The target is an MmcQ/YjbR family DNA-binding protein from Burkholderia.

Target sequence: MTSNPLSSPANDQPLGAAASRHADRYAPRIEAGGIVFHLRLAGGLRVEHIGIPFECRGRVFAIHRAPLLGVMQASRYDVADAATGWSIAGLRGDSVDEARAIALEALGRLSPAEWQRKFREMAKRS

Starting minibinder: MPEYIKNFIKRLKKQIEEEPQFKKNPELRESNLERLDKLEEDLKKSDDEEEVLEKFYDEFVPSF

The predicted pose of the binder on its target:
């Protein structure tokens, strides 16, 4: 339904960049083109998360590791839709490159109708 | 239990307490709190915190 929680007006400035050098504790900054998004958790909860972005058919996705719970699961990379924060079932790899390749292949097989249905349903459930 | 996990749980509990969607739905609010309380209990009882957190992640981060 609504497409806008992630596009709220507050996102114009990476204000951590304007803050002191201690801003590193509170506003993560990715130097190599990473993406900050809000990973969806059970129960309608959200957590700010960082991933490696890629694009498919004009839509941005994020490759990410198990969340910033302080648990690092080596060799597990999931793929999320950046706009809605949903992790996408079945899109997982043992490396960033593998997860990206699996995701591009699977997403690339969706017909235009299947694509629209999937992301419309994701938006409704966000 | 490591401090960063305590802080993560505290932040989620604050989200549960403050957001209108949880104020409007007491059953969802209580379910979320129970889930976090169980995580804390499991971590206190476990000799293998990493296993507890991996299981928690699989249950707590749904996929579409």
């Amino acid at each position: 339904m609504t497409s806008n929680p992630l596009s709220s007006p507050a996102n114009d400035q990476p204000l951590g960049a304007a803050a002191s050098r201690h801003a590193d504790r509170y506003a993560p900054r990715i130097e190599a083109g990473g993406i900050v998004f809000h990973l969806r958790l059970a129960g309608g909860l959200r957590v700010e998360h960082i991933g490696i972005p890629f694009e498919c058919r004009g839509r941005v996705f994020a490759i990410h590791r198990a969340p910033l719970l302080g648990v690092m699961q080596a060799s597990r990379y999931d793929v999320a839709d950046a706009a809605t924060g949903w992790s996408i079932a079945g899109l997982r790899g043992d490396s960033v490159d593998e997860a990206r390749a699996i995701a591009l292949e699977a997403l690339g097989r969706l017909s235009p109708a299947e694509w629209q249905r999937k992301f419309r349903e994701m938006a409704k459930r966000s | 239990m490591p401090e960063y996990i305590k802080n993560f749980i505290k932040r989620l509990k604050k989200q549960i307490e403050e957001e209108p969607q949880f104020k409007k739905n007491p059953e969802l609010r209580e379910s979320n709190l129970e889930r976090l309380d169980k995580l804390e209990e499991d971590l206190k009882k476990s000799d293998d915190e990493e296993e507890v957190l991996e299981k928690f992640y699989d249950e707590f981060v749904p996929s579409f």

All structures and effects here come from computation, not from experiment.

## Step 1: Positions 8 and 64

Binder Phe8 touches target Val47, and Phe64 lies against target Trp86, Glu121, Met122 and Arg125. Would Phe8 to Met with Phe64 to Ile hurt the binder's grip?

Result: No, predicted binding holds steady, and the start remains the incumbent. Met8 adds target Leu68. Ile64 loses Glu121 and Arg125 but keeps the backbone hydrogen bonds to target Ser87 and Ala89, which need no ring.

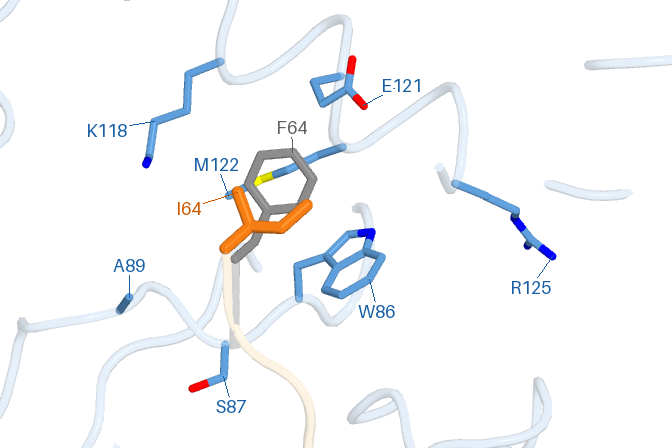
Phe64 to Ile near target Trp86 and Met122, with the old side chain gray, the new orange and target residues blue. The close-ups each come from a single predicted structure, whose polar contacts are dashed; the text goes by what most predictions agree on, which may be fewer bonds.

## Step 2: Positions 12, 32, 62 and 64

Binder Leu12 touches target Leu41, Asn32 hydrogen-bonds to target Gly43's backbone, and Pro62 and Phe64 meet target Trp86. How do Leu12 to Asp, Asn32 to Leu, Pro62 to Glu and Phe64 to Leu affect binding?

Result: Predicted strength falls sharply, and no reliable binding arrangement emerges. Placing charges against greasy surfaces is a plausible cause.

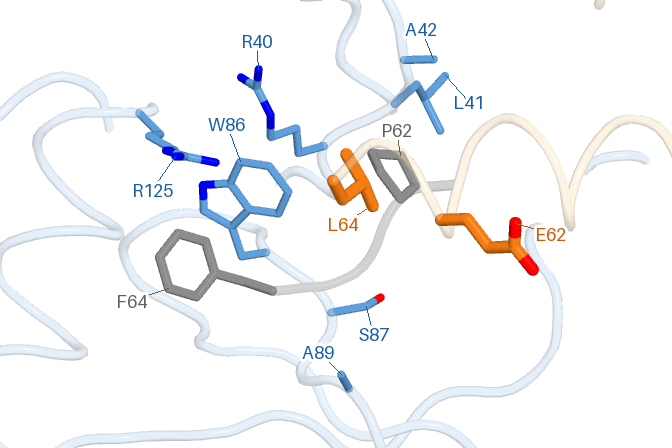
Phe64 to Leu and Pro62 to Glu, overlaid on the incumbent's pose near target Leu41 and Trp86.

## Step 3: Positions 22 and 32

Binder Phe22 and Asn32 both touch target Leu45. With Phe22 to Tyr and Asn32 to Ser, does the binder become less sticky?

Result: Yes, it is predicted to be less sticky. Tyr22 keeps Leu45 and hydrogen-bonds to target Gly43's backbone, but Ser32 loses steady contact, perhaps being too short.

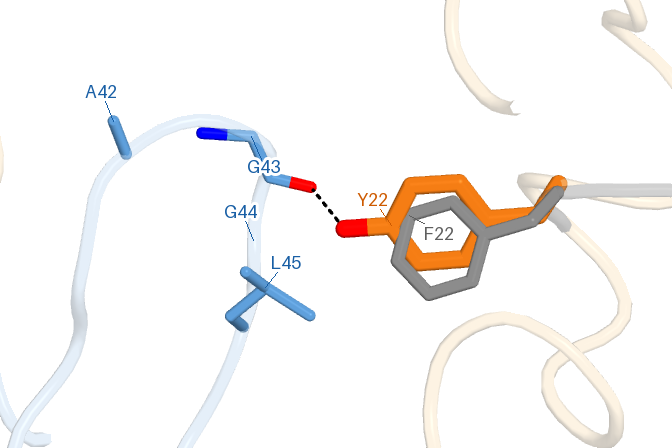
Phe22 to Tyr beside target Gly43 and Leu45.

## Step 4: Positions 8 and 64

Binder Phe8 rests on target Val47, and Phe64 on the patch around target Trp86. Would Phe8 to Ile with Phe64 to Tyr loosen the hold?

Result: No, the modelled hold is about the same. Ile8 trades Val47 for target Leu68, while Tyr64 preserves the old ring's contacts. Both positions seem to tolerate several hydrophobic shapes.

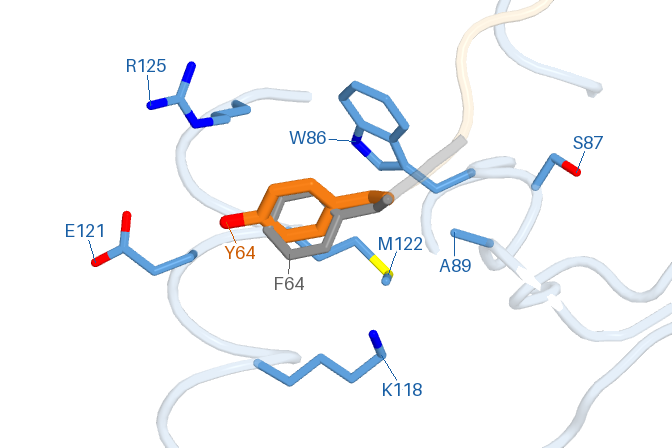
Phe64 to Tyr among target Trp86, Met122 and Arg125.

## Step 5: Positions 4 and 60

Binder Tyr4 grazes target Leu69 and Gly70, while Phe60 covers target Leu41, Ala42 and Leu45. What is the impact of Tyr4 to Phe and Phe60 to Ile?

Result: Predicted binding strengthens, making this the incumbent. Phe4 and neighboring Ile5 reach target Leu68. Ile60 covers less but retains Leu41 and the backbone bond to Ala42. Shedding the hydroxyl may suit the greasy Leu68, though either edit could be responsible.

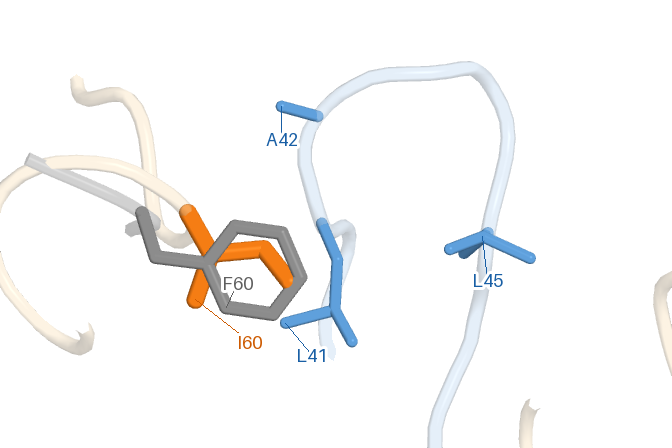
Phe60 to Ile beside target Leu41, Ala42 and Leu45.

## Step 6: Positions 19, 32, 63 and 64

Binder Glu19 hydrogen-bonds to target Tyr26 and Asn32 to target Gly43, while Ser63 and Phe64 meet target Ala89. Do Glu19 to Asn, Asn32 to Tyr, Ser63 to Val and Phe64 to Leu reduce stickiness?

Result: Yes, expected stickiness drops. The binder shifts, losing the Tyr26 bond, and Tyr32 bonds to target Ala42 instead of Gly43. Binder Leu12 and Gln15 lose their packing on target Leu41 and Leu45, which may outweigh Val63's broader contact.

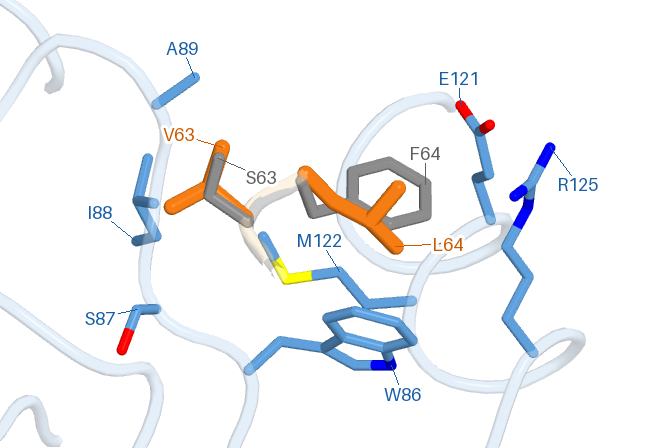
Phe64 to Leu and Ser63 to Val near target Trp86, Ile88 and Ala89.

## Step 7: Positions 12 and 50

Binder Leu12 sits against target Leu41 and Leu45, and Glu50 meets target Met72 and Gln73. Would Leu12 to Trp with Glu50 to Gln hurt the grip?

Result: Yes, the predicted grip is far weaker, with no dependable placement on the target. Tryptophan may be too bulky for the space leucine fills.

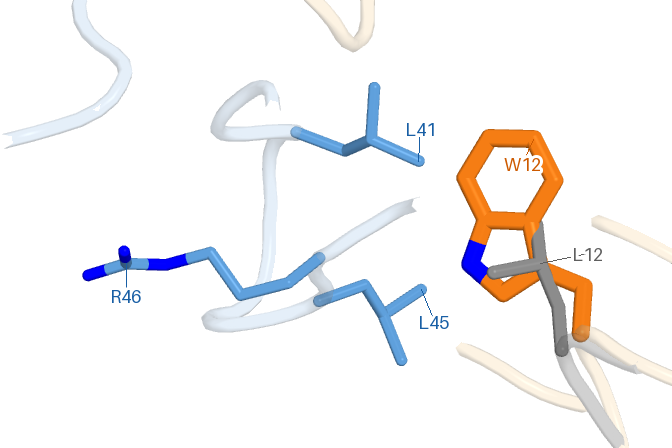
Leu12 to Trp, overlaid on the incumbent's pose near target Leu41 and Leu45.

## Step 8: Positions 16, 21, 32 and 63

Binder Ile16 touches target Leu45, Gln21 and Asn32 bond to the target backbone at Gly44 and Gly43, and Ser63 touches target Ala89. What follows from Ile16 to Gly, Gln21 to Glu, Asn32 to Ser and Ser63 to Arg?

Result: Computed binding weakens greatly. Arg63 forms a salt bridge with target Asp78, but both glycine bonds and most of position 16's packing disappear, probably the greater cost.

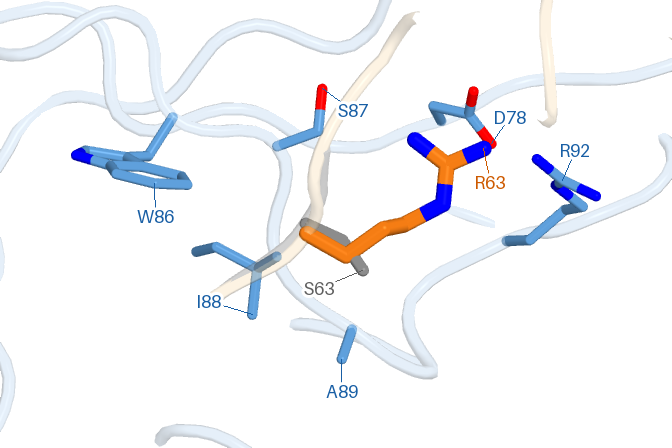
Ser63 to Arg near target Asp78 and Arg92.

## Step 9: Positions 11 and 63

Binder Arg11 has no lasting target contact, and Ser63 touches target Ala89. With Arg11 to Tyr and Ser63 to Arg, is the binder less sticky?

Result: No, it is predicted to be about equally sticky, so the incumbent stays. Tyr11 reaches target Val47 and Glu48. Arg63 pairs with target Asp78, but repulsion from target Arg76 and Arg92 may offset that.

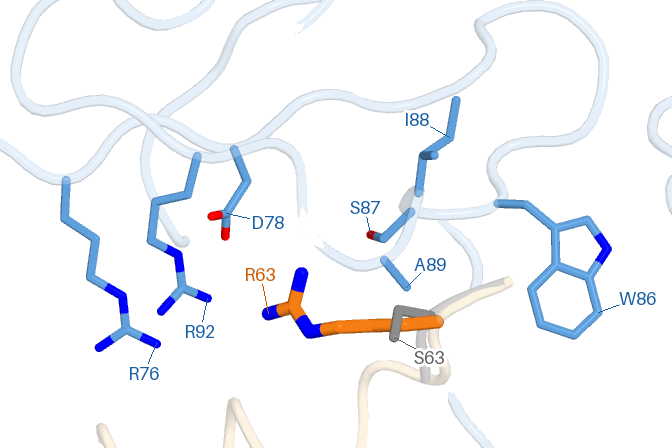
Ser63 to Arg among target Arg76, Asp78 and Arg92.

## Step 10: Positions 53 and 57

Binder Leu53 only brushes target Leu68 and Leu69. Tyr57 touches target Ala66, Pro67, Leu69 and Arg76 and hydrogen-bonds to Asp78. Would Leu53 to Val with Tyr57 to Glu weaken binding?

Result: No, predicted binding improves, and both edits join the incumbent. Val53 nestles against target Leu68, Leu69 and Met72. Glu57 hydrogen-bonds to the backbone of both leucines, plausibly because a carboxylate suits the exposed amides at a helix's start.

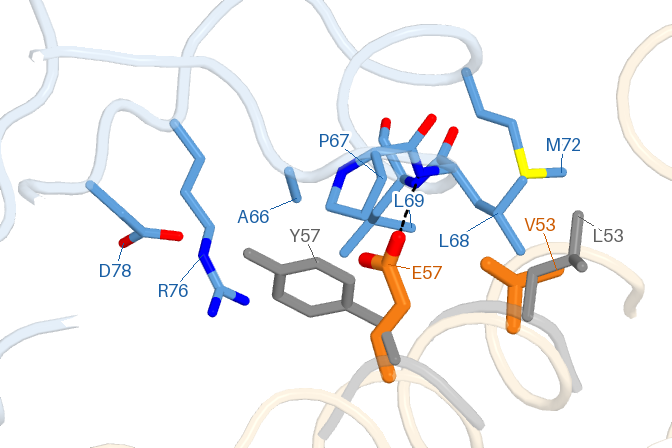
Tyr57 to Glu and Leu53 to Val beside target Leu68, Leu69 and Met72.

## Step 11: Positions 4, 21, 32 and 62

Binder Phe4 touches target Leu68, Val71 and Met72, Gln21 and Asn32 bond to target Gly44 and Gly43, and Pro62 touches target Leu41, Ala42 and Trp86. How do Phe4 to Tyr, Gln21 to Glu, Asn32 to Tyr and Pro62 to Val change binding?

Result: Modelled strength decreases steeply. Tyr4 loses Met72, Val62 loses Leu41, and both glycine bonds vanish. Glutamate lacks glutamine's hydrogen-bond donor, which may contribute.

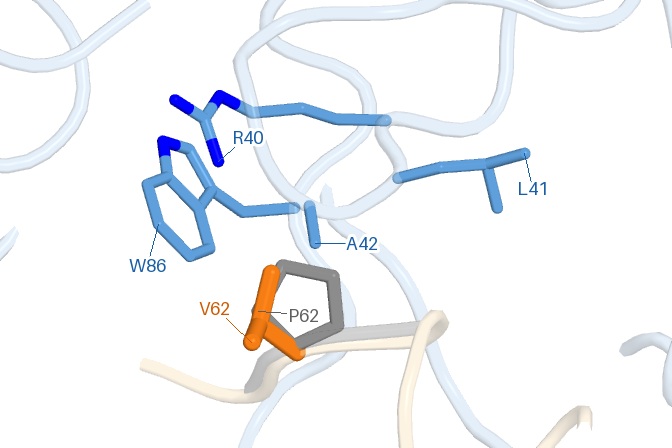
Pro62 to Val near target Leu41, Ala42 and Trp86.

## Step 12: Positions 8, 19, 53 and 61

Binder Phe8 touches target Val47 and Leu68, Glu19 pairs with target Arg25, Val53 touches target Leu68, Leu69 and Met72, and Val61 meets target Pro67. Do Phe8 to Tyr, Glu19 to Lys, Val53 to Phe and Val61 to Ala lessen stickiness?

Result: Yes, predicted stickiness is much lower. Tyr8 trades Val47 for Pro67, Phe53 loses Met72, and Lys19 and Ala61 lose steady contact. Reversing the charge facing Arg25 likely adds to the damage.

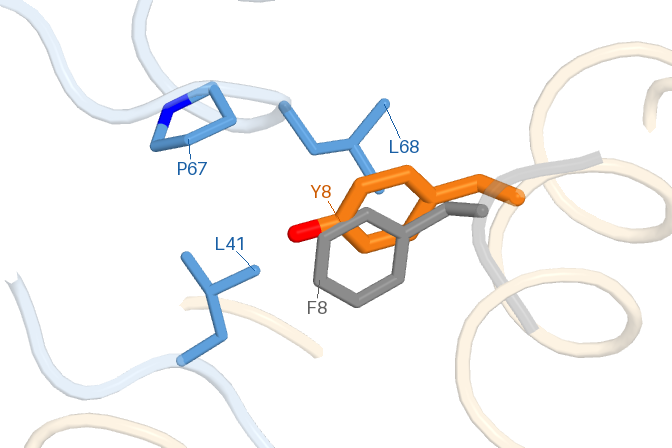
Phe8 to Tyr near target Pro67 and Leu68, with the incumbent overlaid on the new pose.

## Step 13: Positions 39, 49, 50 and 63

Binder Leu39 makes no steady contact, Glu49 grazes target Met72, Glu50 meets target Met72 and Gln73, and Ser63 touches target Ser87 and Ala89. Would Leu39 to Phe, Glu49 to Ile, Glu50 to Leu and Ser63 to Arg hurt the grip?

Result: No, the computed grip improves, and this becomes the incumbent. Phe39 reaches target Leu68, Leu50 rests on Met72, Ile49 stays peripheral, and Arg63 pairs with target Asp78. Extra hydrophobic cover may help, though no edit is isolated.

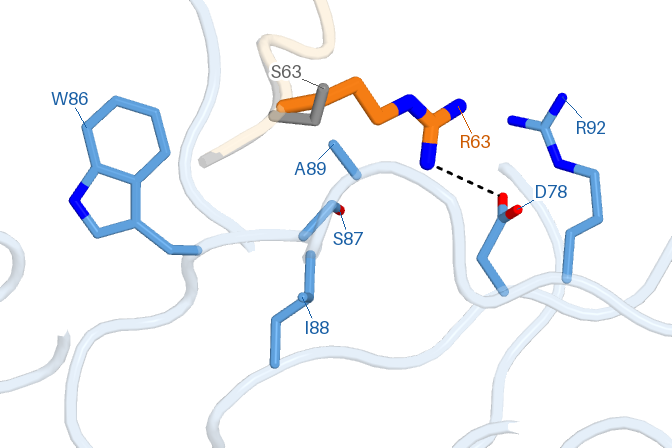
Ser63 to Arg beside target Asp78, Ala89 and Arg92.

## Step 14: Positions 28 and 56

Binder Leu28 touches target Gly43, and Phe56 touches target Leu68. What is the effect of Leu28 to Tyr and Phe56 to Ala?

Result: Predicted strength decreases. Tyr28 gains hydrogen bonds to the target backbone at Gly43 and Gly44, but Ala56 cannot reach Leu68. That lost packing probably matters more.

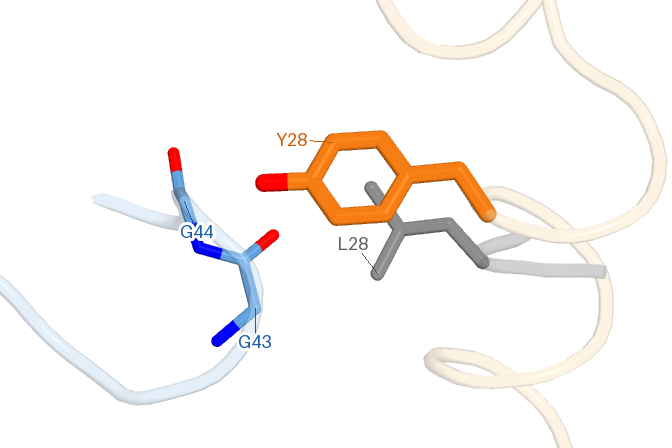
Leu28 to Tyr beside target Gly43 and Gly44.

## Step 15: Positions 28, 50, 59 and 64

Binder Leu28 touches target Gly43, Leu50 touches target Met72, Glu59 skims target Ala42, and Phe64 occupies the target's Trp86 patch. With Leu28 to Phe, Leu50 to Val, Glu59 to Ile and Phe64 to Arg, does stickiness fall?

Result: Yes, predicted stickiness falls greatly. The binder sits differently, and the new residues make little or no contact. Arginine plausibly suits neither the hydrophobic patch nor nearby target Lys118 and Arg125.

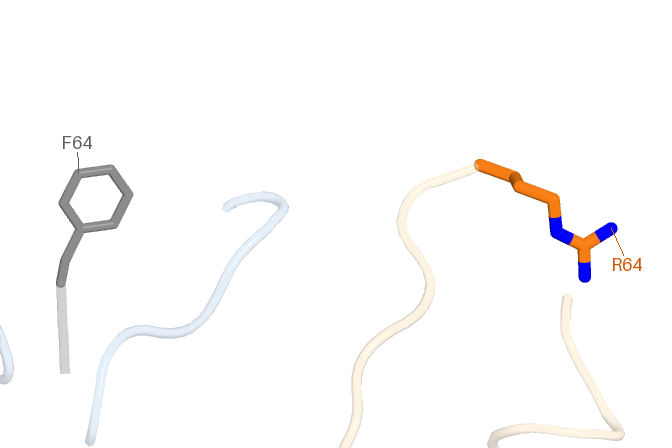
Phe64 to Arg, with the incumbent overlaid on the new pose and no target residue near enough to draw.

## Step 16: Positions 35 and 53

Binder Arg35 brushes target Ala42 and Gly43, and Val53 touches target Leu68, Leu69 and Met72. Would Arg35 to His with Val53 to Ala loosen the hold?

Result: No, expected binding is about unchanged, and the incumbent stays. His35 has no steady contact and Ala53 keeps only Leu69. The contacts do not explain why this costs so little.

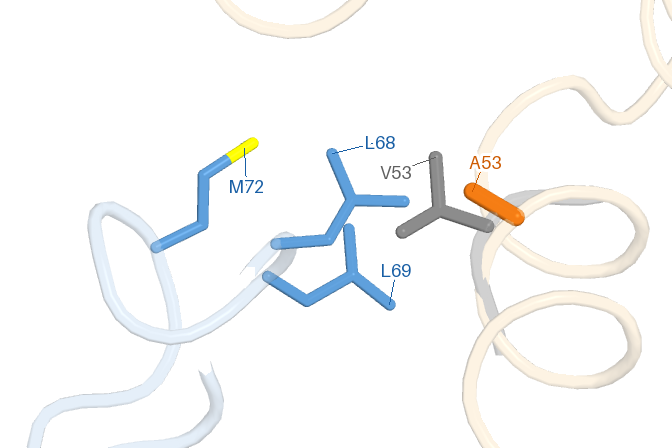
Val53 to Ala beside target Leu68, Leu69 and Met72.

## What the target wants

The best design carries the edits of steps 5, 10 and 13. It has a confidently modelled interface and is predicted to bind far better than the start.

Final minibinder: MPEFIKNFIKRLKKQIEEEPQFKKNPELRESNLERLDKFEEDLKKSDDILEVVEKFEDEIVPRF

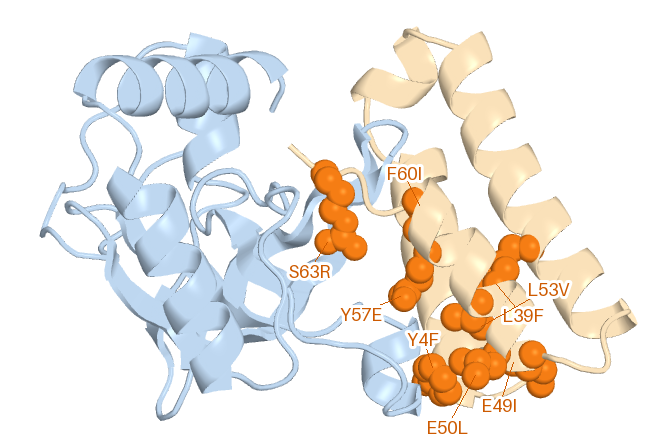
The final complex, target pale blue and binder pale orange, with side chains changed from the start as orange spheres.

The predictions favor hydrophobic cover over target Leu68, Leu69 and Met72, supplied by binder Phe4, Phe8, Phe39, Leu50, Phe56 and a small residue at 53, with Glu57 bonding to the backbone there. Around target Leu41 and Leu45, they favor aliphatic side chains at binder 12, 16 and 60. Polar binder residues complete this region, with Gln21 and Asn32 bonding to target Gly44 and Gly43, and Glu19 facing target Arg25 and Tyr26. Target Trp86 suits binder Pro62 and a ring or isoleucine at 64, while Arg63 can pair with target Asp78.

The predictions disfavor charge or great bulk at binder 12, positive charge at 19 or 64, stripping the side chain from 16 or 56, and replacing Gln21 or Asn32. Because these edits always come in combinations, each individual preference remains an inference.